Nanobody substitutions against a DUF1858 domain-containing protein, trial by trial

The target is a DUF1858 domain-containing protein from Atopobiaceae, possibly one domain of a longer chain, numbered sequentially here: MGVSVDSKIKALAKNEAAADIICKYSPGFKTDPQMKMVYGLTLRKLASFPQAKELADHLDEIDAELKALGD

The starting binder is a nanobody, also numbered sequentially rather than by an antibody scheme: QVQLQESGGGLVQPGGSLRLSCAASGRIFSSRLHSWFRQAPGKEREFVAVADFRYGKKFYADSVQGRFTVSRDDAKNTVYLQMNSLKPEDTAVYYCAILEFYDNLPRVLYWGQGTQVTVSA

Backbone model:
């Protein structure tokens, strides 16, 4: 099952390889118990907030890495 | 030390509407991400809506998109959740919350105390 920045955060958190990619920019992604509160959002929606600048600045790179997992 | 207080819950028929209110202190209200969550019996608390009113960003859970709207009244330091076309599956305790970002990830900084919404024929 392929993943992308348009996948729900729940799906990204449950995929170890995808979570490792995201952890490069957000180190707490895999371990913070509060992540389940936003499982219903997509990573792209989260990155659209100005407070998530590191994700936003690298969103295309993250997306390419995530999509490559499906190959 | 109540920092967020919900009100406006109640019993409503399917298809009906309710408006929930979340009163916040002025400091908490003016510079934060405002959100709503809900928890149905036996289920985990789930995201409903989030708004950054400073930048005009609002997002909703798929299950409520098009039916629920977040708005605010700055004079009253109050955020609202307008809930239209209510369904029995919307029955839950609704919580307002303030989000803040750490490491580019959102975390709940403050929870409200909750208000019960029951949608029943």
């Amino acid at each position: 099952m392929g993943v992308s920045v348009d996948s729900k955060i729940k799906a990204l958190a449950k995929n170890e390889a995808a979570a490792d990619i995201i952890c490069k920019y957000s180190p707490g992604f895999k371990t913070d118990p509060q992540m389940k509160m936003v499982y219903g959002l997509t990573l792209r929606k989260l990155a659209s907030f100005p407070q998530a600048k590191e994700l936003a600045d690298h969103l295309d790179e993250i997306d390419a890495e995530l999509k490559a997992l499906g190959d | 030390q109540v920092q967020l207080q919900e009100s406006g819950g109640g019993l409503v028929q399917p298809g009906g509407s309710l408006r929930l209110s979340c009163a916040a202190s002025g400091r908490i209200f003016s510079s934060r991400l405002h959100s709503w969550f809900r928890q149905a019996p036996g289920k985990e608390r789930e995201f409903v809506a989030v708004a950054d009113f400073r930048y005009g960003k609002k997002f909703y859970a798929d299950s409520v998109q098009g039916r629920f709207t977040v708005s605010r009244d700055d004079a009253k330091n109050t955020v609202y959740l307008q809930m239209n076309s209510l369904k029995p599956e919307d029955t839950a305790v609704y919580y307002c919350a303030i989000l803040e970002f750490y490491d580019n990830l959102p975390r709940v900084l403050y929870w409200g105390q909750g208000t019960q919404v029951t949608v029943s024929a």

Every structure below, and every rise, fall or lack of change in binding, is a computational estimate and not a measurement.

Trial 1 is a single substitution in CDR3, Arg107 to Val. In the starting design, which is the first baseline, Arg107 lies against the target's Asp32 and forms a salt bridge with it. Predicted binding is unchanged, so the baseline keeps Arg107. Val107 only grazes Asp32 and Gln34, and the salt bridge is gone, as an uncharged side chain must leave it. The likely reading is that this charge pair, exposed to water, contributes little overall in this context.

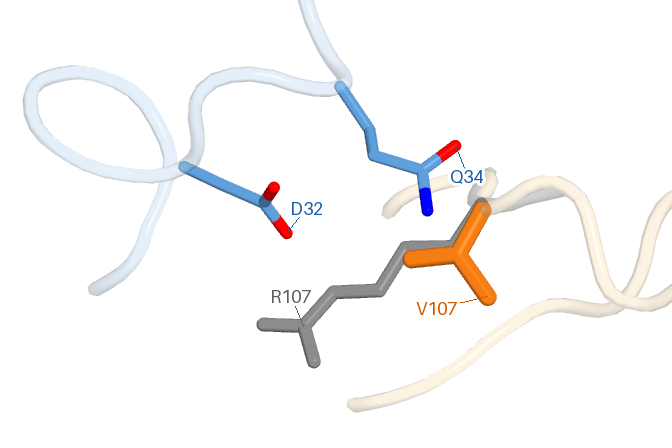
Arg107 to Val, with the old side chain in gray, the new one in orange and the target's Asp32 and Gln34 in blue. These views use one predicted model apiece and draw its polar contacts as dashes; only those that persist from model to model count as bonds in the text.

Trial 2 makes three substitutions in CDR2: Val50 to Thr, Asp52 to Ser and Tyr55 to Arg. In the baseline, Val50 rests on the target's Phe49, Asp52 touches Phe49 and hydrogen-bonds to Gln51, and Tyr55 covers Pro50. Again the computed binding does not move, and none of the three is carried forward. Thr50 still reaches Phe49, while Ser52 and Arg55 make no steady contact with the target. Elsewhere, the binder's Phe59 lets go of Lys45, and the backbone of Tyr60 picks up a hydrogen bond to that same lysine. With three changes at once, small gains and losses may be cancelling, and the contacts don't say which.

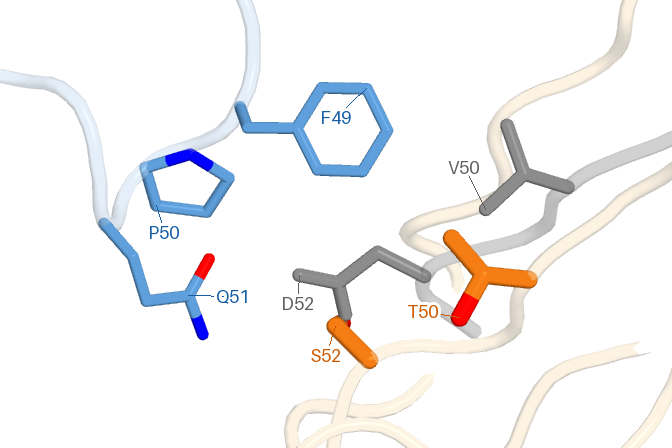
Val50 to Thr and Asp52 to Ser, shown with the target's Phe49, Pro50 and Gln51.

Trial 3 returns to position 52 alone, with Asp52 to Leu. The aspartate being replaced is the one that touches Phe49 and hydrogen-bonds to Gln51. Computed binding goes up, and Leu52 joins the baseline. The new side chain gives up the hydrogen bond and packs against both Phe49 and Pro50. This patch of the target is largely nonpolar, so a greasy side chain probably suits it better than a charged one, which has to shed water to get close.

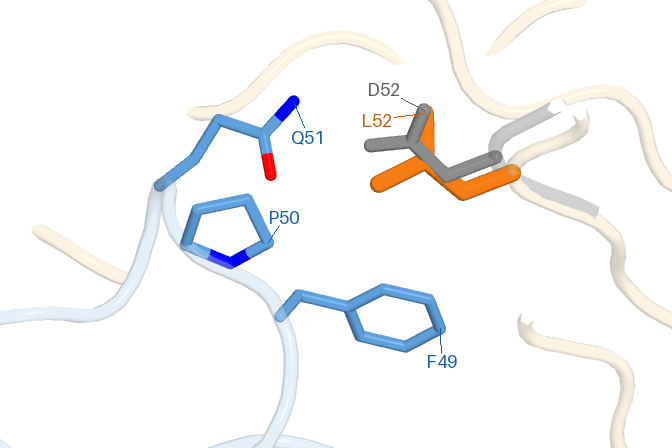
Asp52 to Leu beside the target's Phe49, Pro50 and Gln51.

Trial 4 combines Ser31 to Thr in CDR1, Phe59 to Tyr in CDR2 and Pro106 to Leu in CDR3. Before the change, the backbone of Ser31 hydrogen-bonds to the target's Gln51, Phe59 packs on Leu41, Lys45 and Phe49, and Pro106 sits on Val38 and Leu46. Predicted binding is improved, and all three substitutions enter the baseline. Tyr59 keeps Lys45 and Phe49, drops Leu41 and adds a hydrogen bond to Ser48. Leu106 covers the same two residues as the proline did, and Thr31 now only brushes Gln51. Tyrosine's mix of ring and hydroxyl plausibly fits a spot that is part greasy and part polar, but the trial can't separate its share from the others'.

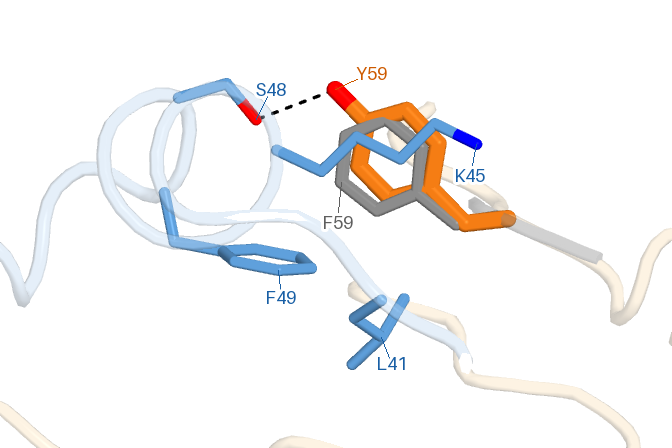
Phe59 to Tyr, with the target's Leu41, Lys45, Ser48 and Phe49.

Trial 5 changes three CDR2 positions: Val50 to Ile, Leu52 to Tyr and Tyr59 to Asn. In the baseline, Val50 packs on Phe49, Leu52 on Phe49 and Pro50, and Tyr59 on Lys45 and Phe49 while hydrogen-bonding to Ser48. Here computed binding goes down by a wide margin, and the baseline stands. Ile50 still meets Phe49, and Tyr52 even adds Gln51 to its contacts. Asn59, however, holds only Lys45. The salt bridge between the binder's Glu44 and the target's Lys36 also disappears. Losing the ring at 59 may well contribute, since asparagine is too small and polar to replace it, though the three changes are not separated.

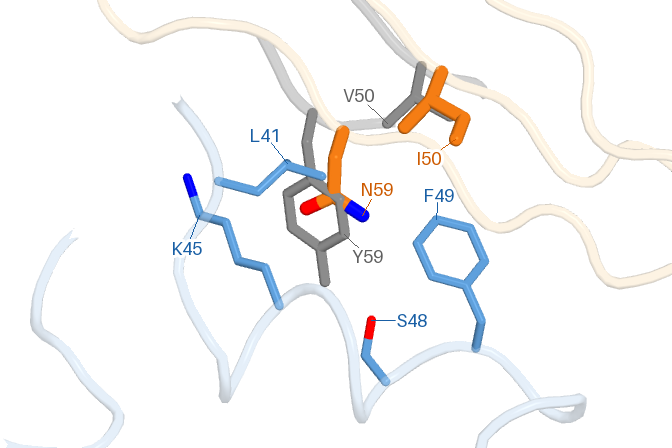
Val50 to Ile and Tyr59 to Asn, drawn with the target's Leu41, Lys45, Ser48 and Phe49.

Trial 6 is Phe101 to Met, in CDR3. Phe101 nestles among four target residues: Leu46, Phe49, Gln51 and Ala52. Predicted binding is reduced, and phenylalanine stays. Met101 touches the same four residues, so its own contacts don't account for the drop. One possibility is that a flexible, ring-free chain fills the site less well than a rigid aromatic one.

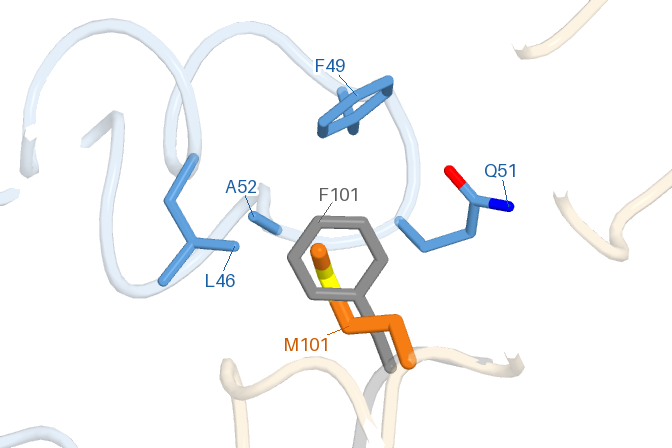
Phe101 to Met among the target's Leu46, Phe49, Gln51 and Ala52.

Trial 7 brings together Phe29 to Ser in CDR1, and Asn104 to Val and Leu106 to Pro in CDR3. Phe29 has no steady contact with the target. The side chain of Asn104 hydrogen-bonds to the backbone of Tyr25 and packs on Glu54, and Leu106 lies on Val38 and Leu46. Computed binding goes up strongly, and the baseline takes on all three, which restores the original proline at 106. Val104 trades the hydrogen bond for packing against Tyr25, Glu54 and Leu55. Pro106 covers the same pair as leucine, and Ser29 still touches nothing steadily. Valine's nonpolar surface may be a better match for Tyr25 and Leu55, but the gain belongs to the set and not to any one member.

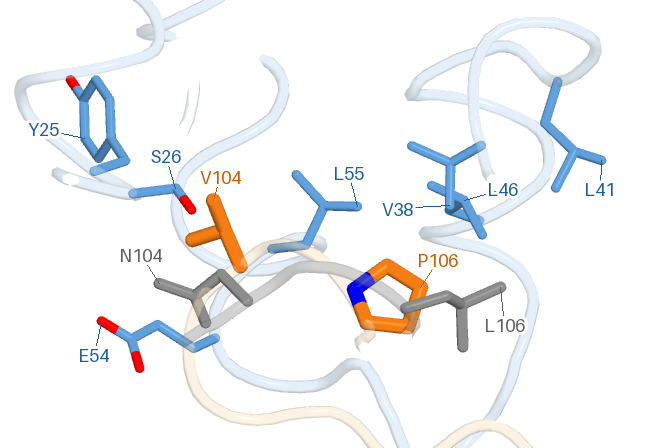
Asn104 to Val and Leu106 to Pro, with the target's Tyr25, Ser26, Val38, Leu41, Leu46, Glu54 and Leu55.

Trial 8 pairs Leu33 to Tyr in CDR1 with Phe101 to Met and Arg107 to Gln in CDR3. In the new baseline, Leu33 packs on Phe49, Phe101 on Leu46, Gln51 and Ala52, and Arg107 holds its salt bridge to Asp32 while lying along Gln34 and Met35. The result is a large fall in predicted binding, and nothing is kept. Tyr33 gains a hydrogen bond to Gln51, yet Met101 loses Leu46 and Ala52, Gln107 scarcely meets Gln34, and the salt bridges to Asp32 and Lys36 both vanish. Met101 was already unfavorable alone against an earlier baseline, so it may be part of the cause; the other two remain unresolved.

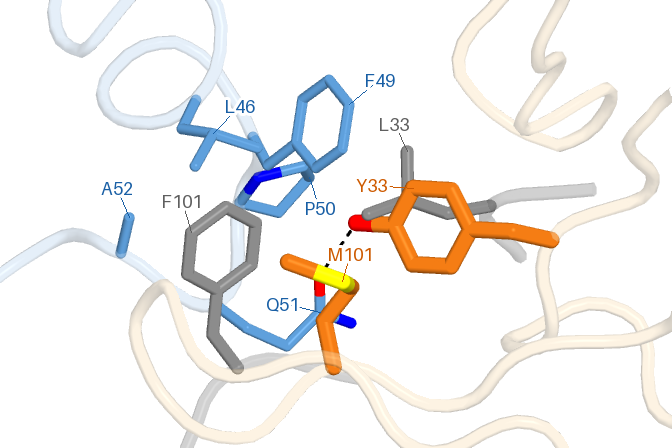
Leu33 to Tyr and Phe101 to Met, with the target's Leu46, Phe49, Pro50, Gln51 and Ala52.

Trial 9 tests Leu105 to His, near the tip of CDR3. Leu105 packs on the target's Ser26, Phe29 and Met35. Predicted binding is reduced, so leucine remains. His105 looks busy: it hydrogen-bonds to Ser26 and Asp32 and, through its side chain, to the backbone of Pro27, while packing on Gly28, Asp32 and Met35. What it loses is Phe29. A polar ring is probably a poorer partner for this partly greasy site, and the added hydrogen bonds don't make up for that.

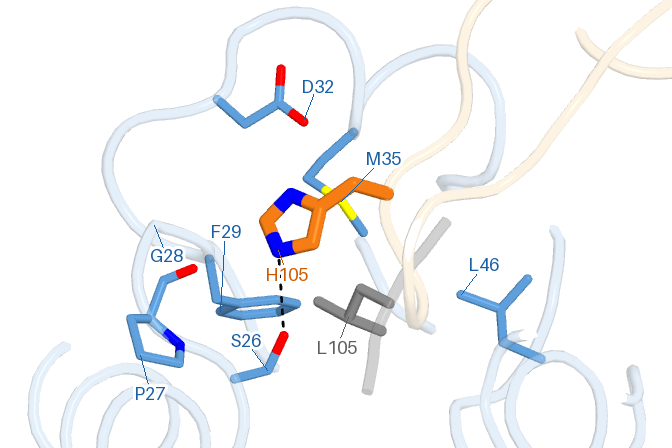
Leu105 to His, with the target's Ser26, Pro27, Gly28, Phe29, Asp32, Met35 and Leu46.

Trial 10 consists of Tyr59 to Phe, Phe101 to Gln and Val108 to Leu. Tyr59 packs on Lys45 and Phe49 and hydrogen-bonds to Ser48; Phe101 sits on Leu46, Gln51 and Ala52; Val108 packs on Met37, and its backbone hydrogen-bonds to Gln34. Computed binding goes down sharply, leaving the baseline as it was. Phe59 recovers Leu41 but has no hydroxyl to offer Ser48. Gln101 hydrogen-bonds through its side chain to the backbone of Leu46 and packs on Phe49 and Gln51, while Leu108 repeats valine's contacts. Putting a polar chain where a ring had been is a plausible liability, but the trial doesn't isolate it.

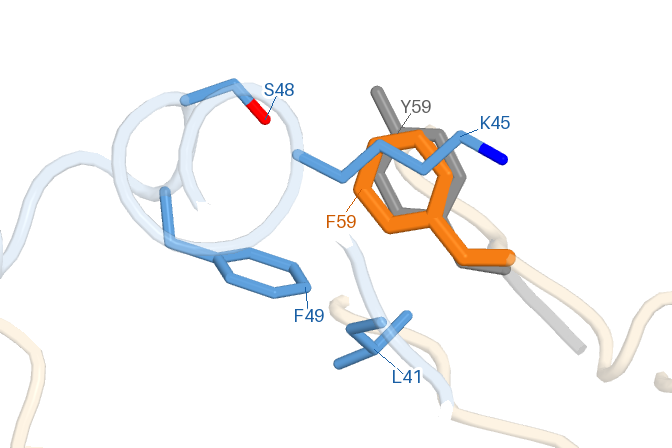
Tyr59 to Phe, beside the target's Leu41, Lys45, Ser48 and Phe49.

Trial 11 is Val108 to Ser alone. This is the CDR3 valine that packs on Met37 and hydrogen-bonds to Gln34 through its backbone. Predicted binding is greatly reduced, and valine is retained. Ser108 keeps both contacts, so they don't explain the size of the drop. Its polar hydroxyl next to nonpolar Met37 is one likely penalty.

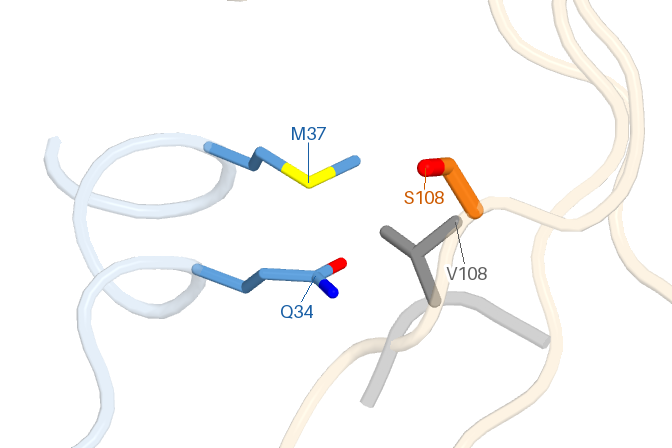
Val108 to Ser, with the target's Gln34 and Met37.

Trial 12 joins Thr31 to Ala, Leu52 to Arg and Val108 to Ala. The backbone of Thr31 hydrogen-bonds to Gln51, Leu52 packs on Phe49, Pro50 and Gln51, and Val108 has the two contacts just described. Predicted binding is unchanged, and the baseline is too. Ala31 loses its hydrogen bond, Arg52 keeps Pro50 and Gln51 but not Phe49, and Ala108 keeps the backbone hydrogen bond but not Met37. The salt bridge from Glu44 to Lys36 is lost as well. So many losses would suggest a weaker result, and the contacts don't explain why none appears.

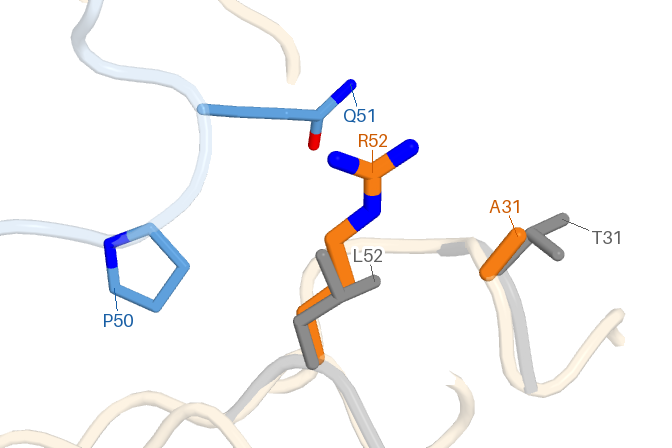
Thr31 to Ala and Leu52 to Arg near the target's Pro50 and Gln51, with the old binder laid onto the new pose.

Trial 13 groups Tyr55 to Phe, Tyr59 to Glu and Val108 to Ile. Tyr55 covers Pro50, Tyr59 has its packing and its hydrogen bond to Ser48, and Val108 sits on Met37. Computed binding goes down by a large amount, and no substitution is adopted. Phe55 still covers Pro50. Glu59 touches Lys45 and Phe49 but no longer bonds to Ser48, and Ile108 packs on Gln34 instead of Met37. A charged chain beside Phe49 is a reasonable suspect, though only one of three.

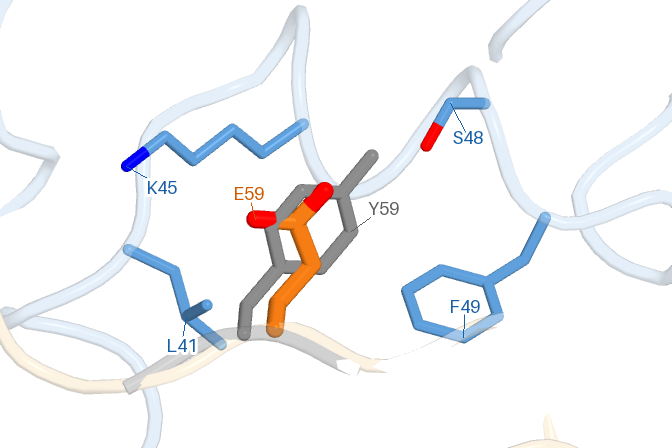
Tyr59 to Glu, with the target's Leu41, Lys45, Ser48 and Phe49.

Trial 14 is Phe101 to Trp, a larger aromatic in place of the ring that packs on Leu46, Gln51 and Ala52. Predicted binding is reduced, and phenylalanine holds its place. Trp101 keeps those three contacts and adds Phe49, while the neighboring Leu105 loses Met35. The extra bulk probably crowds the site, so more contact here is not better contact.

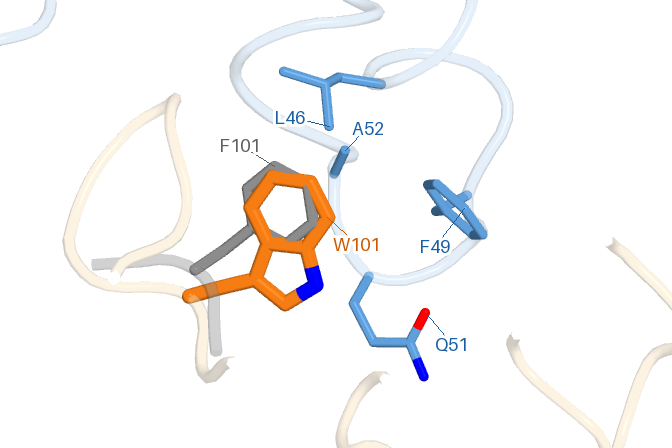
Phe101 to Trp, with the target's Leu46, Phe49, Gln51 and Ala52.

Trial 15 substitutes Thr31 to Pro, Tyr59 to Val and Pro106 to Val. The baseline residues supply a backbone hydrogen bond to Gln51, the packing and Ser48 hydrogen bond of Tyr59, and coverage of Val38 and Leu46, respectively. Computed binding goes down heavily, and the baseline is kept. The whole binder shifts on the target. Pro31 has no steady contact, Val59 retains Lys45 and Phe49 without the hydrogen bond, and Val106 swaps Leu46 for Gln34. Because the pose itself moves, no single substitution can be blamed.

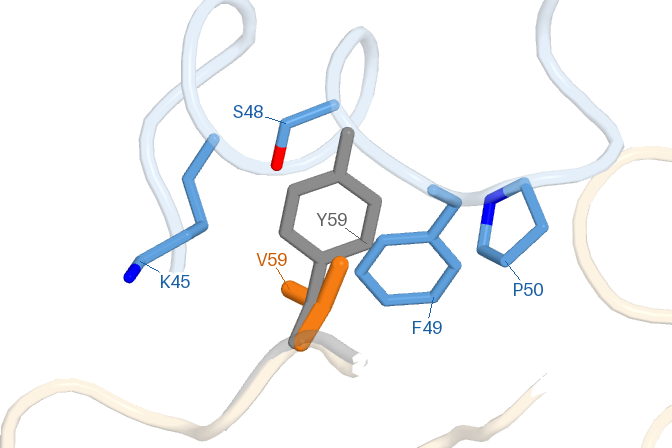
Tyr59 to Val near the target's Lys45, Ser48, Phe49 and Pro50, with the old binder laid onto the new pose.

Trial 16 is Leu105 to Thr, at the position that packs on Ser26, Phe29 and Met35. Predicted binding is strongly reduced, and leucine stays. Thr105 touches Asp32 and Met35 but not Phe29 or Ser26, and the Glu44 to Lys36 salt bridge is lost. Threonine is shorter and more polar, which likely leaves the greasy part of this site poorly covered.

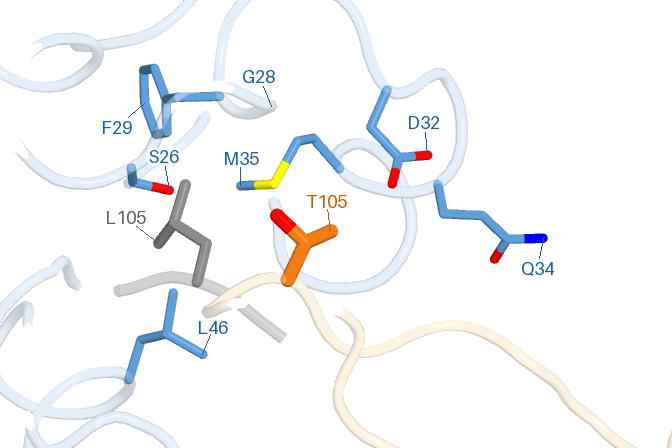
Leu105 to Thr, with the target's Ser26, Gly28, Phe29, Asp32, Gln34, Met35 and Leu46.

Trial 17 combines Leu33 to Ile, Phe101 to Gln and Arg107 to Ser. The residues replaced pack on Phe49, pack on Leu46, Gln51 and Ala52, and form the salt bridge to Asp32. Computed binding goes down steeply, and the baseline does not change. The model finds no placement it can trust, so new contacts can't be read. Losing both a ring and a charge may contribute.

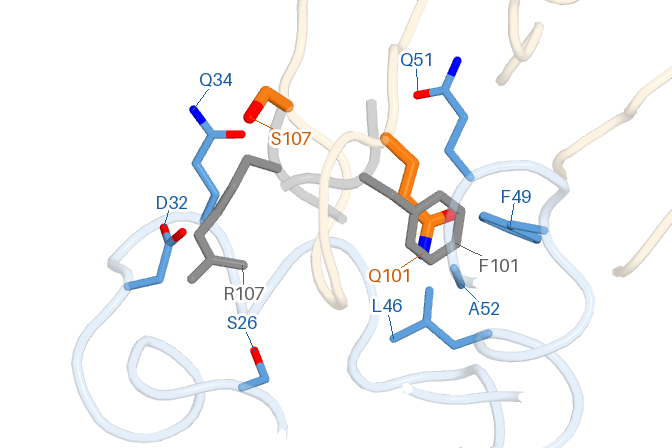
Phe101 to Gln and Arg107 to Ser, with the target's Ser26, Asp32, Gln34, Leu46, Phe49, Gln51 and Ala52.

Trial 18 consists of Thr31 to Val, Tyr59 to Ala and Val108 to Thr. At stake are the backbone hydrogen bond to Gln51, the contacts of Tyr59 with Lys45, Phe49 and Ser48, and valine's packing on Met37. Predicted binding is far lower, and all three are dropped. Once more the modelled position is too uncertain to interpret. Alanine can supply neither the ring nor the hydroxyl of Tyr59, a likely but unisolated cost.

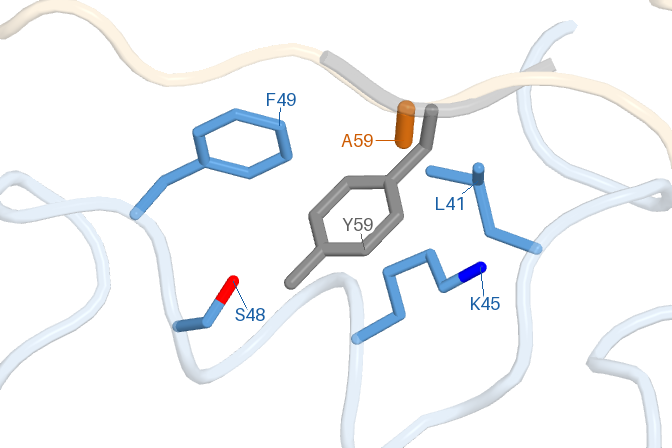
Tyr59 to Ala, with the target's Leu41, Lys45, Ser48 and Phe49.

Trial 19 makes the substitutions Leu52 to Pro, Leu105 to Asp and Arg107 to Ser. Leu52 packs on Phe49, Pro50 and Gln51, Leu105 on Ser26, Phe29 and Met35, and Arg107 pairs with Asp32. Computed binding goes down severely, and the baseline survives intact. No dependable pose emerges here either. An added negative charge at 105, close to the target's Asp32, together with the loss of Arg107's positive one, is a plausible source of trouble.

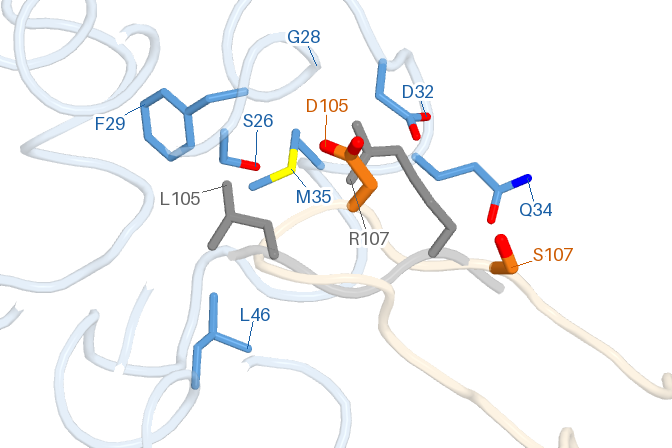
Leu105 to Asp and Arg107 to Ser, with the target's Ser26, Gly28, Phe29, Asp32, Gln34, Met35 and Leu46.

The overall best is therefore the design from trial 7, predicted to bind far better than the start. It carries Phe29 to Ser, Ser31 to Thr, Asp52 to Leu, Phe59 to Tyr and Asn104 to Val: QVQLQESGGGLVQPGGSLRLSCAASGRISSTRLHSWFRQAPGKEREFVAVALFRYGKKYYADSVQGRFTVSRDDAKNTVYLQMNSLKPEDTAVYYCAILEFYDVLPRVLYWGQGTQVTVSA

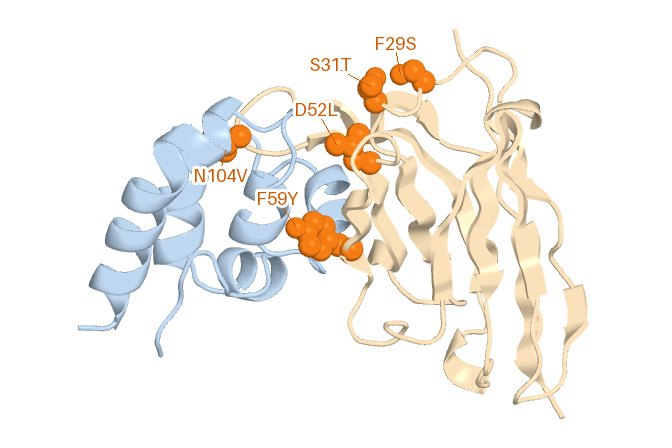
The whole final complex, with the target in pale blue, the binder in pale orange and the side chains that differ from the start as orange spheres.

What the predictions favor is a mostly nonpolar binder surface with a few well-placed polar groups. The firmest lessons come from single substitutions. Position 52 gains from leucine over aspartate against Phe49 and Pro50, although arginine is tolerated in one combination. Position 101 wants phenylalanine: methionine and tryptophan both do worse, and glutamine appears only in combinations that fail. Position 105 wants leucine against Phe29 and Met35, not histidine or threonine. At 108, near Met37, valine is favored over serine, while alanine passes in one neutral combination.

Other lessons are less certain. Tyrosine at 59 arrives in a successful set, and every set that later replaces it does much worse, but it is never tested alone. Valine at 104, facing Tyr25 and Leu55, also comes from a successful set. Arg107 pairs with Asp32, yet removing it alone from the starting design costs nothing. The things to avoid are polar or charged side chains at 105, serine at 108 and a change of size or shape at 101. It is also unwise to judge a substitution by its hydrogen bonds alone, as His105 shows.